Swapping antibody side chains against an archaeal MoaD/ThiS family protein

The target is a MoaD/ThiS family protein from Archaea: MLVKVRAFAQFREILGKEMDMNIPEGSTVLSLLRSIGASSPAFREQAFAGSGGPNDYILLMINRKRIDPLNDLSILLNEGDELAIFPPVAGG

The starting antibody Fv, numbered sequentially along each chain: VH: EVQLVESGGGLVQPGGSLRLSCAASGFTNTDLVVHWVRQAPGKGLEWVARIDPKYQIMRYADSVKGRFTISADTSKNTAYLQMNSLRAEDTAVYYCARNFEVDDEEVYAMGYWGQGTLVTVSS VL: DIQMTQSPSSLSASVGDRVTITCRASQDLYLSGRNLLAWYQQKPGKAPKLLIYWASSLHSGVPSRFSGSGSGTDFTLTISSLQPEDFATYYCQQNKNIPDTFGQGTKVEIK

In silico complex, binder last:
């Protein structure tokens, strides 16, 4: 199934503005993010905590709806979905 | 031993379509990234698209987004560039190129190149 | 996008000359211990050929008269003693950020 991934702010410099991914049916947000991290060491370095999942601070959206990076990473992706990835907001 | 061979170029009218193929042989690692690079007559090199066959991640230059689609069939060790809505400015020699390995590390530089295939978009 | 600017656009040189070509990136190309910069040679009617990767590593089969140097944003390709087969166009390319941009090229001609 085909999905689109859009990157913002400093992730745009690392990943480009957007990429298309042809992923297996049954793919989750987490498996998608792990694939991007495996293909881009720079993204992995900035976006993941150690060898585990993504940092808590990353803002994620599916089809313009914000998702919770702690609880929603098991959401299944569908054909034509658009995932947006934003870096953490600097907060004090 | 290691070869990349492009095919599918030709003469086409504006608005038409072509499908380019890049057949690879002699590679032990079929997961290496494949690129398409084009060169208009008398001009420099322009990166067009790439695909990471392992993760099926596709990237495009802004000038071709929405019109071109890159794909790969790892069972045939072949990459494709589907070109739709062709314009005169797409006229170029199209090269496929592939990353290489040093000490089991994939190097993001185009270590292997095909001979190129000419695409001419003209009335 | 990272812009890649080569200097000069062309040069004339004689066999045996030392030739230097510069490449400047609009952003730092250093990532994870590597400067992600490559150099290619292209002769008329032929596909490009990789010379240098990671800014200074010589690709297999490339003569040792070719060398790359530099880091960050400023890079140099040097041909220590120009040979007849080295008259060609040379391109730098960054591989850090999508899109994988090329420099505009430097043509090395017979004086």
């Amino acid at each position: 199934m085909l999905v689109k991934v859009r990157a913002f702010a400093q992730f745009r410099e690392i990943l480009g503005k957007e990429m298309d991914m042809n992923i297996p049916e049954g793919s989750t947000v987490l498996s998608l993010l792990r694939s991007i991290g495996a293909s881009s060491p720079a993204f992995r370095e900035q976006a993941f905590a150690g060898s585990g999942g993504p940092n808590d601070y990353i803002l994620l959206m599916i089809n313009r709806k914000r998702i919770d990076p702690l609880n929603d990473l098991s959401i299944l992706l569908n054909e034509g979905d658009e995932l947006a990835i934003f870096p953490p907001v600097a907060g004090g | 031993e290691v070869q990349l061979v492009e095919s599918g170029g030709g003469l086409v009218q504006p608005g038409g379509s072509l499908r380019l193929s890049c057949a690879a042989s002699g590679f032990t690692n079929t997961d290496l990234v494949v690129h398409w690079v084009r060169q208009a007559p008398g001009k420099g090199l322009e990166w067009v698209a790439r695909i990471d066959p392992k993760y099926q991640i596709m990237r495009y230059a802004d000038s071709v987004k929405g019109r071109f689609t890159i794909s790969a069939d790892t069972s045939k060790n072949t990459a494709y560039l589907q070109m739709n809505s062709l314009r005169a400015e797409d006229t170029a020699v199209y090269y496929c190129a592939r990353n290489f390995e040093v000490d089991d590390e994939e190097v993001y530089a185009m270590g292997y190149w095909g001979q190129g295939t000419l695409v001419t978009v003209s009335s | 996008d990272i812009q890649m600017t080569q200097s000069p656009s062309s040069l004339s040189a004689s066999v045996g000359d030392r030739v230097t070509i510069t490449c400047r990136a609009s952003q730092d190309l250093y990532l994870s211990g590597r400067n992600l910069l490559a150099w290619y040679q292209q002769k008329p009617g032929k596909a490009p050929k990789l010379l240098i990767y990671w800014a200074s590593s010589l690709h297999s089969g490339v003569p040792s008269r070719f060398s790359g140097s530099g880091s960050g944003t400023d890079f140099t390709l040097t041909i220590s003693s120009l040979q007849p087969e080295d008259f060609a166009t040379y391109y730098c390319q960054q591989n850090k950020n999508i899109p994988d941009t090329f420099g505009q090229g430097t043509k090395v001609e017979i004086k």

All structures and binding outcomes here are computed predictions, not measurements.

Problem: Light S32 in CDR-L1 grazes target E45, while light H59 (CDR-L2) and P99 (CDR-L3) have no steady contact. Is light S32T + H59Q + P99V a downgrade from the start?

Solution: No, it is a large predicted upgrade and becomes the running best. Light T32 brushes target A42, and the other two still make no steady contact. Elsewhere, heavy Y55 gains a hydrogen bond to target A38's backbone and heavy K65 a salt bridge with target E18, though some packing is lost. No single swap can be credited.

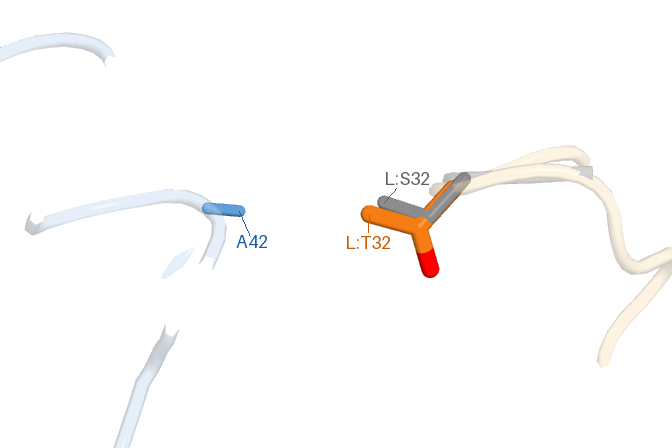
Light S32T near target A42, old binder overlaid on the new pose, with the old side chain gray, the new orange and the target blue. Only one of the repeated predictions is pictured each time, with dashes for its possible hydrogen bonds; the discussion ignores those that don't recur across predictions.

Problem: In CDR-H2, heavy I57 packs against target strand residues M19 and M21, while heavy R59 contacts M19 and hydrogen-bonds to target L15's backbone. Does heavy I57L + R59H do anything to binding?

Solution: Yes, it greatly weakens predicted binding, leaving no reliable pose. Leucine branches differently, and histidine may not reach that backbone.

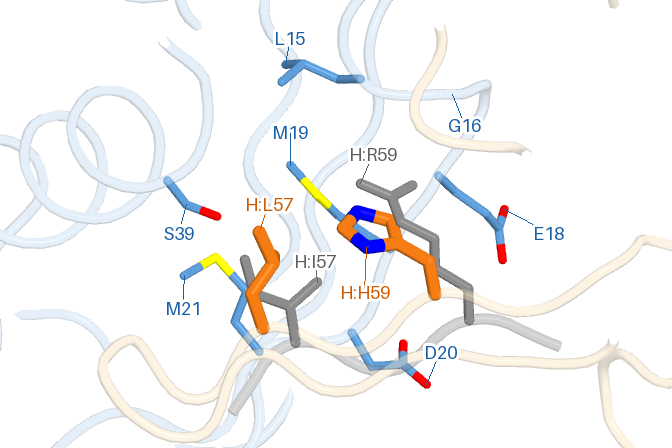
Heavy I57L + R59H with target L15, M19 and M21.

Problem: Heavy Y55 (CDR-H2) lies against target helix residues A38 and S39, light Y30 (CDR-L1) grazes target E13, and light I98 (CDR-L3) contacts target L15. What follows from heavy Y55G + light Y30R + I98F?

Solution: Sharply reduced predicted binding. Light F98 extends to target M19, S39 and S40, while light R30 finds no steady partner. Heavy G55 makes a backbone hydrogen bond to target S39, which probably cannot replace a ring covering the helix.

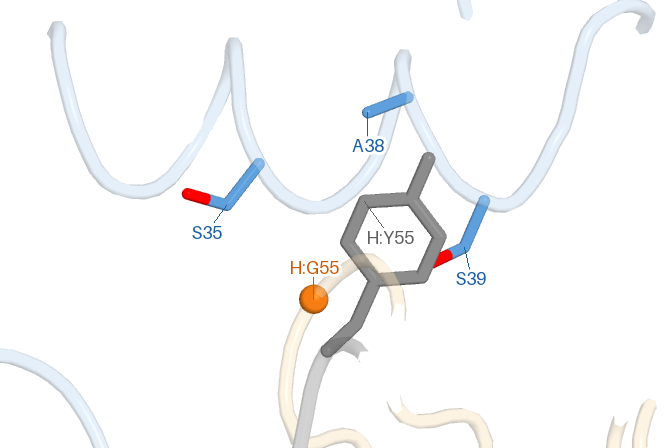
Heavy Y55G with target S35, A38 and S39.

Problem: Heavy T30 (CDR-H1) has no steady contact, and light I98 rests on target L15. Should heavy T30Y + light I98L count as a downgrade?

Solution: No, it is a predicted upgrade and the new running best. Heavy Y30 stays free and light L98 keeps target L15. Light L31 and T32 now pack against target A42, and heavy Y55 against target S35. Snugger helix packing may outweigh the loss of heavy Y55's hydrogen bond and a salt bridge between light K96 and target E13.

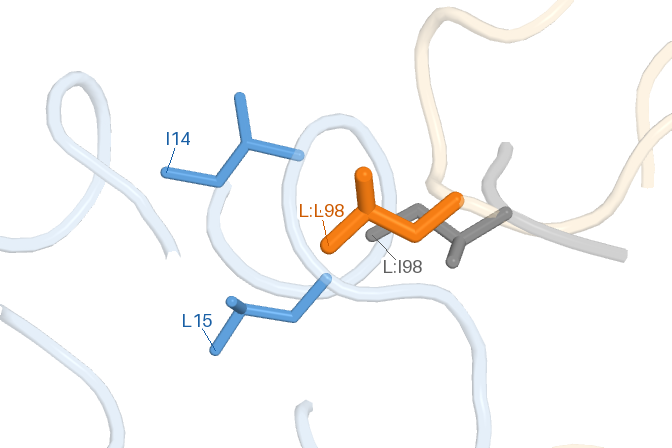
Light I98L with target I14 and L15.

Problem: Heavy I57 sits on target M19 and M21, and light L31 (CDR-L1) on target I14 and A42. Does heavy I57K + light L31I affect binding?

Solution: Yes, predicted binding is much weaker, with no dependable pose. A charge against two greasy methionines is a plausible cause, though the light swap may contribute.

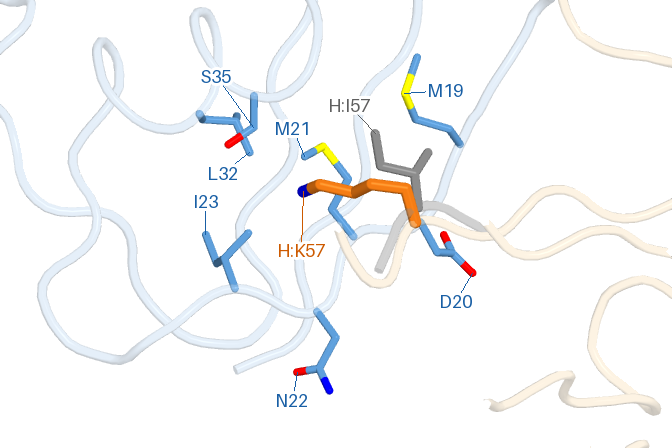
Heavy I57K, overlaid on the earlier pose, with target M19 and M21.

Problem: Heavy Y108 (CDR-H3) skims target S39 and P41, and light L98 contacts target L15. What is the consequence of heavy Y108D + light L98F?

Solution: Enhanced predicted binding, so both swaps join the running best. Heavy D108 has no steady contact, while light F98 spans target I14, L15 and S40. The ring plausibly covers this largely hydrophobic patch better, although the swaps are not separated.

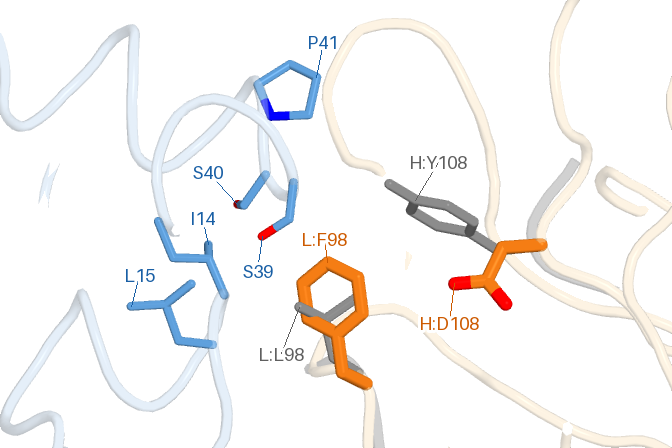
Light L98F + heavy Y108D with target I14, L15, S39, S40 and P41.

Problem: Heavy M58 (CDR-H2) pairs backbone to backbone with target D20. In CDR-L1, light Q27 grazes target E13 and light L31 contacts target I14 and A42. Is heavy M58F + light Q27P + L31P a step down?

Solution: Yes, a large predicted downgrade, without a trustworthy pose. Two prolines may distort the light loop, or the ring may disturb the strand pairing.

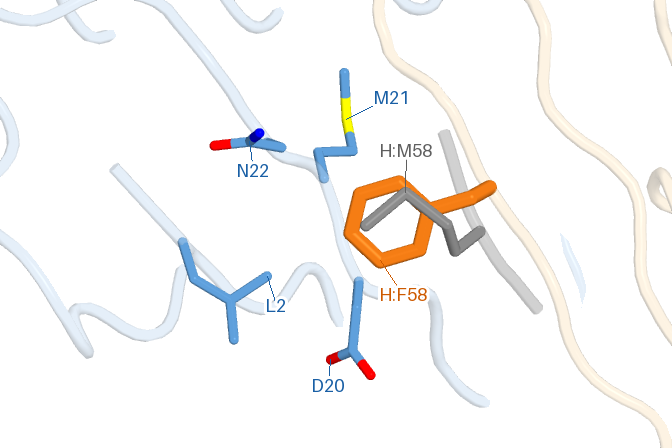
Heavy M58F with target L2, D20, M21 and N22.

Problem: Heavy Q56 (CDR-H2) packs against target N22 and shares a backbone hydrogen bond with it. Light F98 covers target I14, L15 and S40. Does heavy Q56L + light F98V change binding?

Solution: Yes, it greatly weakens predicted binding, and no convincing pose emerges. Valine may underfill the patch, and leucine may suit a polar neighbour poorly.

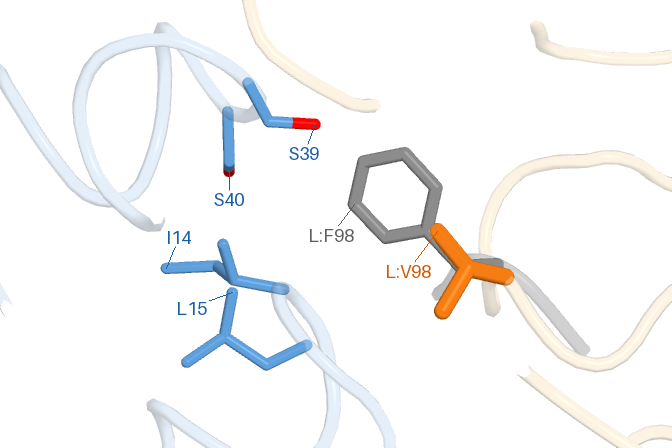
Light F98V with target I14, L15, S39 and S40.

Problem: Heavy I57 and R59 flank target M19, and light F98 lies on target I14 and L15. How does heavy I57L + R59L + light F98Y fare?

Solution: Predicted binding is greatly reduced and the pose uncertain. Leucine cannot make arginine's side-chain hydrogen bond, and tyrosine brings a hydroxyl to a greasy patch. Either could matter.

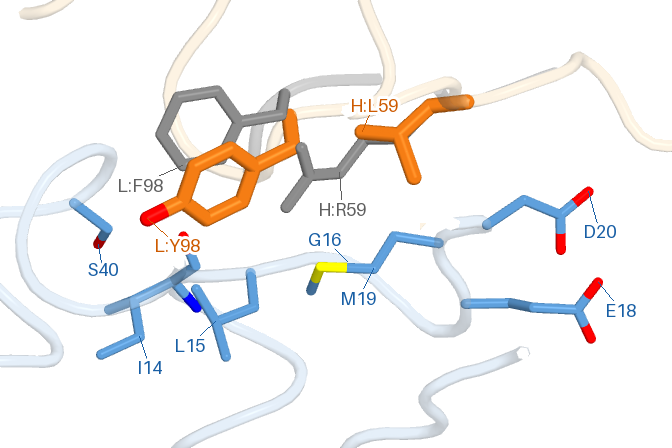
Light F98Y + heavy R59L, overlaid on the earlier pose, with target I14, L15 and M19.

Problem: Heavy Y55 covers target S35, A38 and S39, and heavy Q56 pairs with target N22. Is heavy Y55L + Q56M a downgrade from the running best?

Solution: Yes, a large predicted one. Heavy M56 preserves the contacts with target N22, but heavy L55 misses target S35. Reduced helix coverage is the likelier explanation.

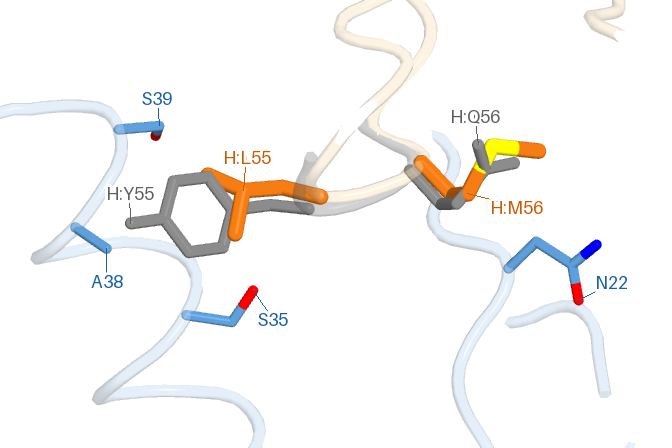
Heavy Y55L + Q56M with target N22, S35, A38 and S39.

Problem: Heavy Y55 leans on the target helix around A38, and light F98 on target I14, L15 and S40. Does heavy Y55A + light F98W do anything?

Solution: Yes, predicted binding weakens greatly. Heavy A55 only skims the target. Light W98 trades target I14 for M19 and S39, and heavy R59 gains a hydrogen bond to target E18's backbone. These additions apparently cannot offset the lost packing.

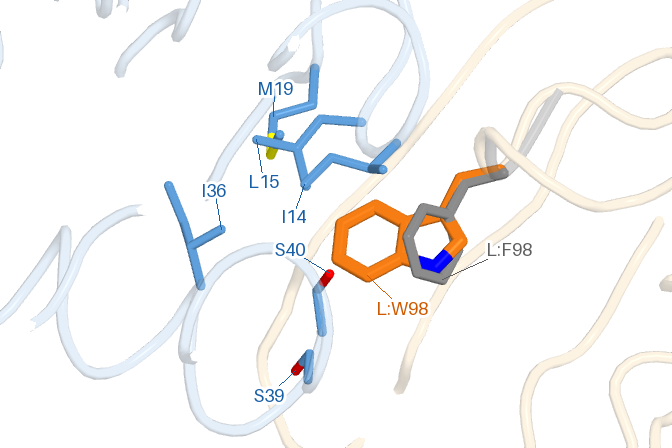
Light F98W with target I14, L15, M19, S39 and S40.

Problem: Light Q27 grazes target E13, and light K96 (CDR-L3) grazes target E13 and I14. What does light Q27H + K96F mean for binding?

Solution: Greatly reduced predicted binding. Light H27 hydrogen-bonds to target E13, and light F96 packs against target E13 and I14, while light L31 loses I14. The contacts hardly explain so large a drop, though removing a positive charge near glutamate may hurt.

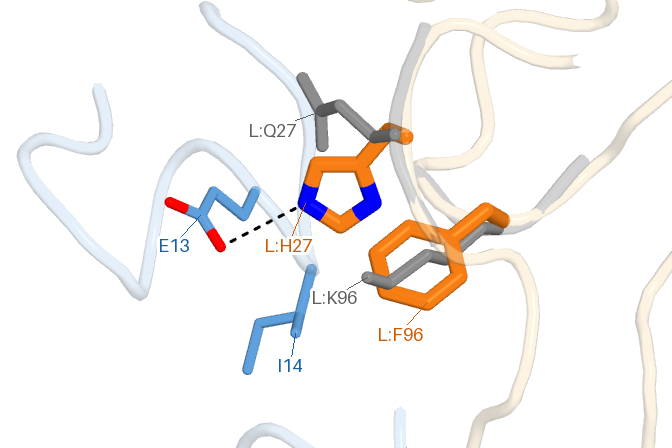
Light K96F + Q27H with target E13 and I14.

Problem: Heavy I57 contacts the target methionines, light L31 contacts target I14 and A42, and light K96 skims target E13 and I14. Is heavy I57H + light L31I + K96N a downgrade?

Solution: Yes, a steep predicted downgrade with no settled pose. A polar ring may fit the methionines poorly, but the light swaps cloud the attribution.

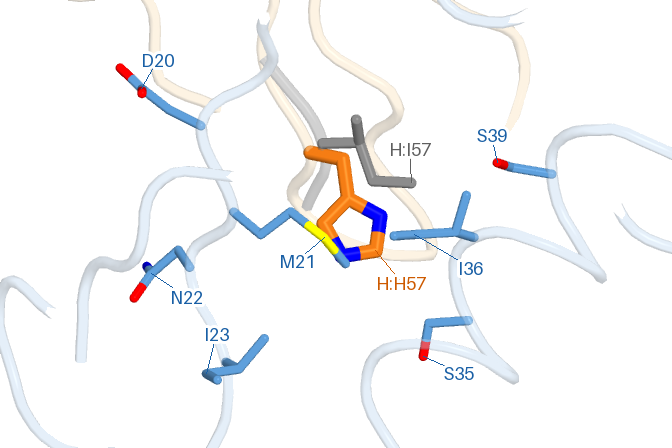
Heavy I57H, overlaid on the earlier pose, with target D20, M21 and I36.

Problem: Heavy I57 rests on target M19 and M21, and heavy R59 bonds to target L15's backbone. Does heavy I57L + R59P alter binding?

Solution: Yes, predicted binding falls sharply and the pose is unreliable. Proline removes the side-chain hydrogen bond and may bend the pairing strand. Heavy I57L always accompanies a heavy R59 swap, so its own cost is unknown.

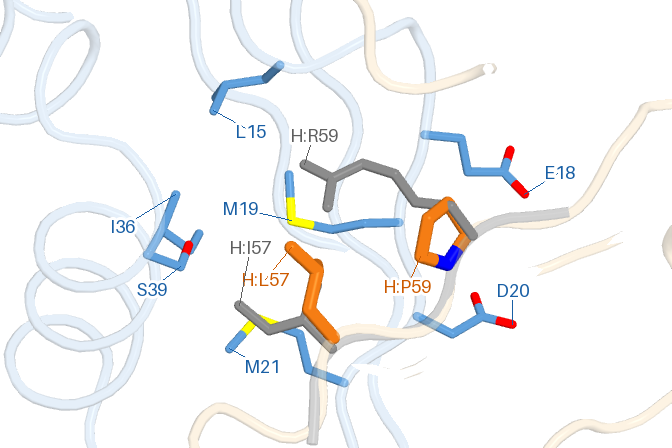
Heavy I57L + R59P, overlaid on the earlier pose, with target L15, M19 and M21.

Problem: Heavy Y55 contacts target S35, A38 and S39, and heavy I57 the nearby methionines. What results from heavy Y55F + I57S?

Solution: Greatly reduced predicted binding, with no credible pose. Phenylalanine keeps the ring, so small, polar serine is the stronger suspect, though the lost tyrosine hydroxyl may count.

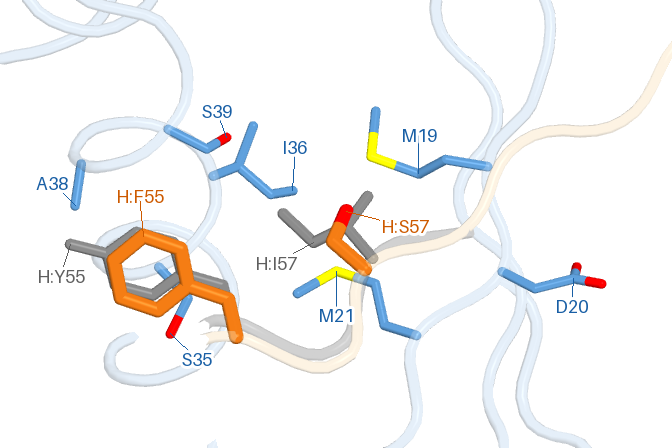
Heavy Y55F + I57S, overlaid on the earlier pose, with target M19, M21, A38 and S39.

Problem: Heavy Y55 spans target S35 to S39, and heavy R59 contacts target M19 and L15's backbone. Should heavy Y55K + R59M be considered a downgrade?

Solution: Yes, a large one in the prediction. Heavy K55 retains only target A38. Heavy M59 packs against target E18 and M19 without the hydrogen bond, and heavy K65 loses its salt bridge. These losses probably outweigh some added CDR-L3 packing.

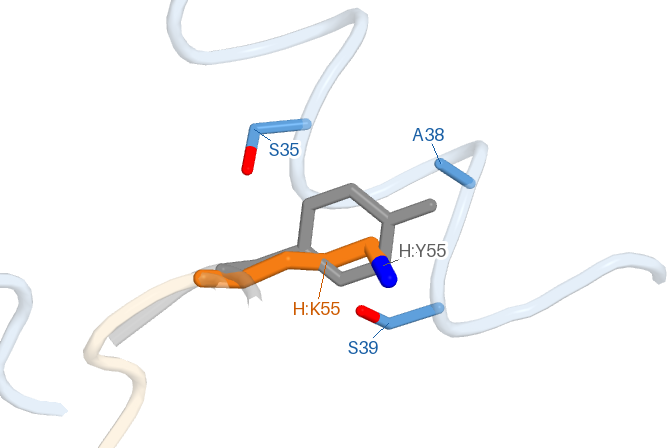
Heavy Y55K with target S35, A38 and S39.

Problem: Heavy Q56 and light N97 (CDR-L3) make backbone hydrogen bonds with target N22 and G16, respectively. Does heavy Q56H + light N97S affect binding?

Solution: Yes, it greatly weakens predicted binding. The antibody docks differently, and neither new residue holds a steady contact. The original side chains may help position those backbones.

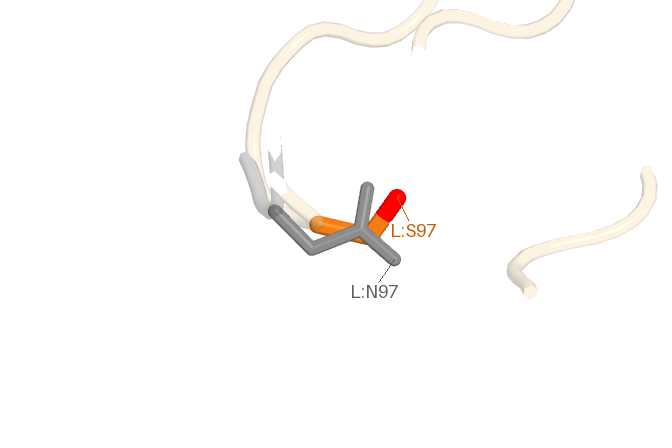
Light N97S, old binder overlaid on the new pose, with no target residue close enough to draw.

Problem: Heavy I57 packs against target M19 and M21, and light N97 pairs with target G16. What comes of heavy I57R + light N97T?

Solution: Greatly reduced predicted binding, in a different pose. Heavy R57 forms a salt bridge with target D72 and hydrogen bonds with target N71 and S74, while light T97 has no steady contact. The charge presumably suits this polar surface better than the methionines.

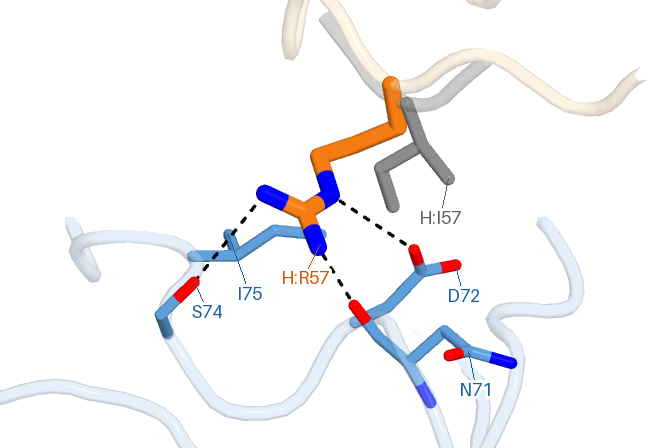
Heavy I57R, old binder overlaid on the new pose, with target N71, D72, S74 and I75.

The overall best carries heavy T30Y + Y108D and light S32T + H59Q + I98F + P99V. It has a confidently modelled interface and is predicted to bind far better than the start: VH: EVQLVESGGGLVQPGGSLRLSCAASGFTNYDLVVHWVRQAPGKGLEWVARIDPKYQIMRYADSVKGRFTISADTSKNTAYLQMNSLRAEDTAVYYCARNFEVDDEEVDAMGYWGQGTLVTVSS VL: DIQMTQSPSSLSASVGDRVTITCRASQDLYLTGRNLLAWYQQKPGKAPKLLIYWASSLQSGVPSRFSGSGSGTDFTLTISSLQPEDFATYYCQQNKNFVDTFGQGTKVEIK

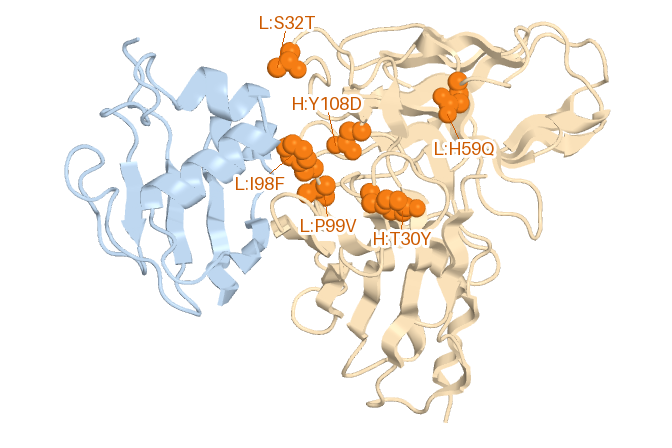
The final complex, target pale blue and binder pale orange, with side chains that differ from the start as orange spheres.

The predictions favor leaving CDR-H2 intact. Heavy Q56 and M58 pair with the target strand at N22 and D20, and heavy I57 supplies a branched hydrophobe for target M19 and M21. Heavy Y55 lays a broad ring on the helix, and heavy R59 reaches target L15's backbone with a long hydrogen-bond donor. In the framework, heavy D62 and K65 complement the charges of target K17 and E18.

On the light chain, they favor phenylalanine at 98 over target I14, L15 and S40, asparagine at 97 beside target G16, and leucine at 31 and threonine at 32 against target A42. They disfavor charged or polar residues at heavy 57, losing the tyrosine at heavy 55 or the arginine at heavy 59, and prolines in the contacting loops. Because swaps always come in groups, these preferences are inferences, and extra contacts alone do not assure better predicted binding.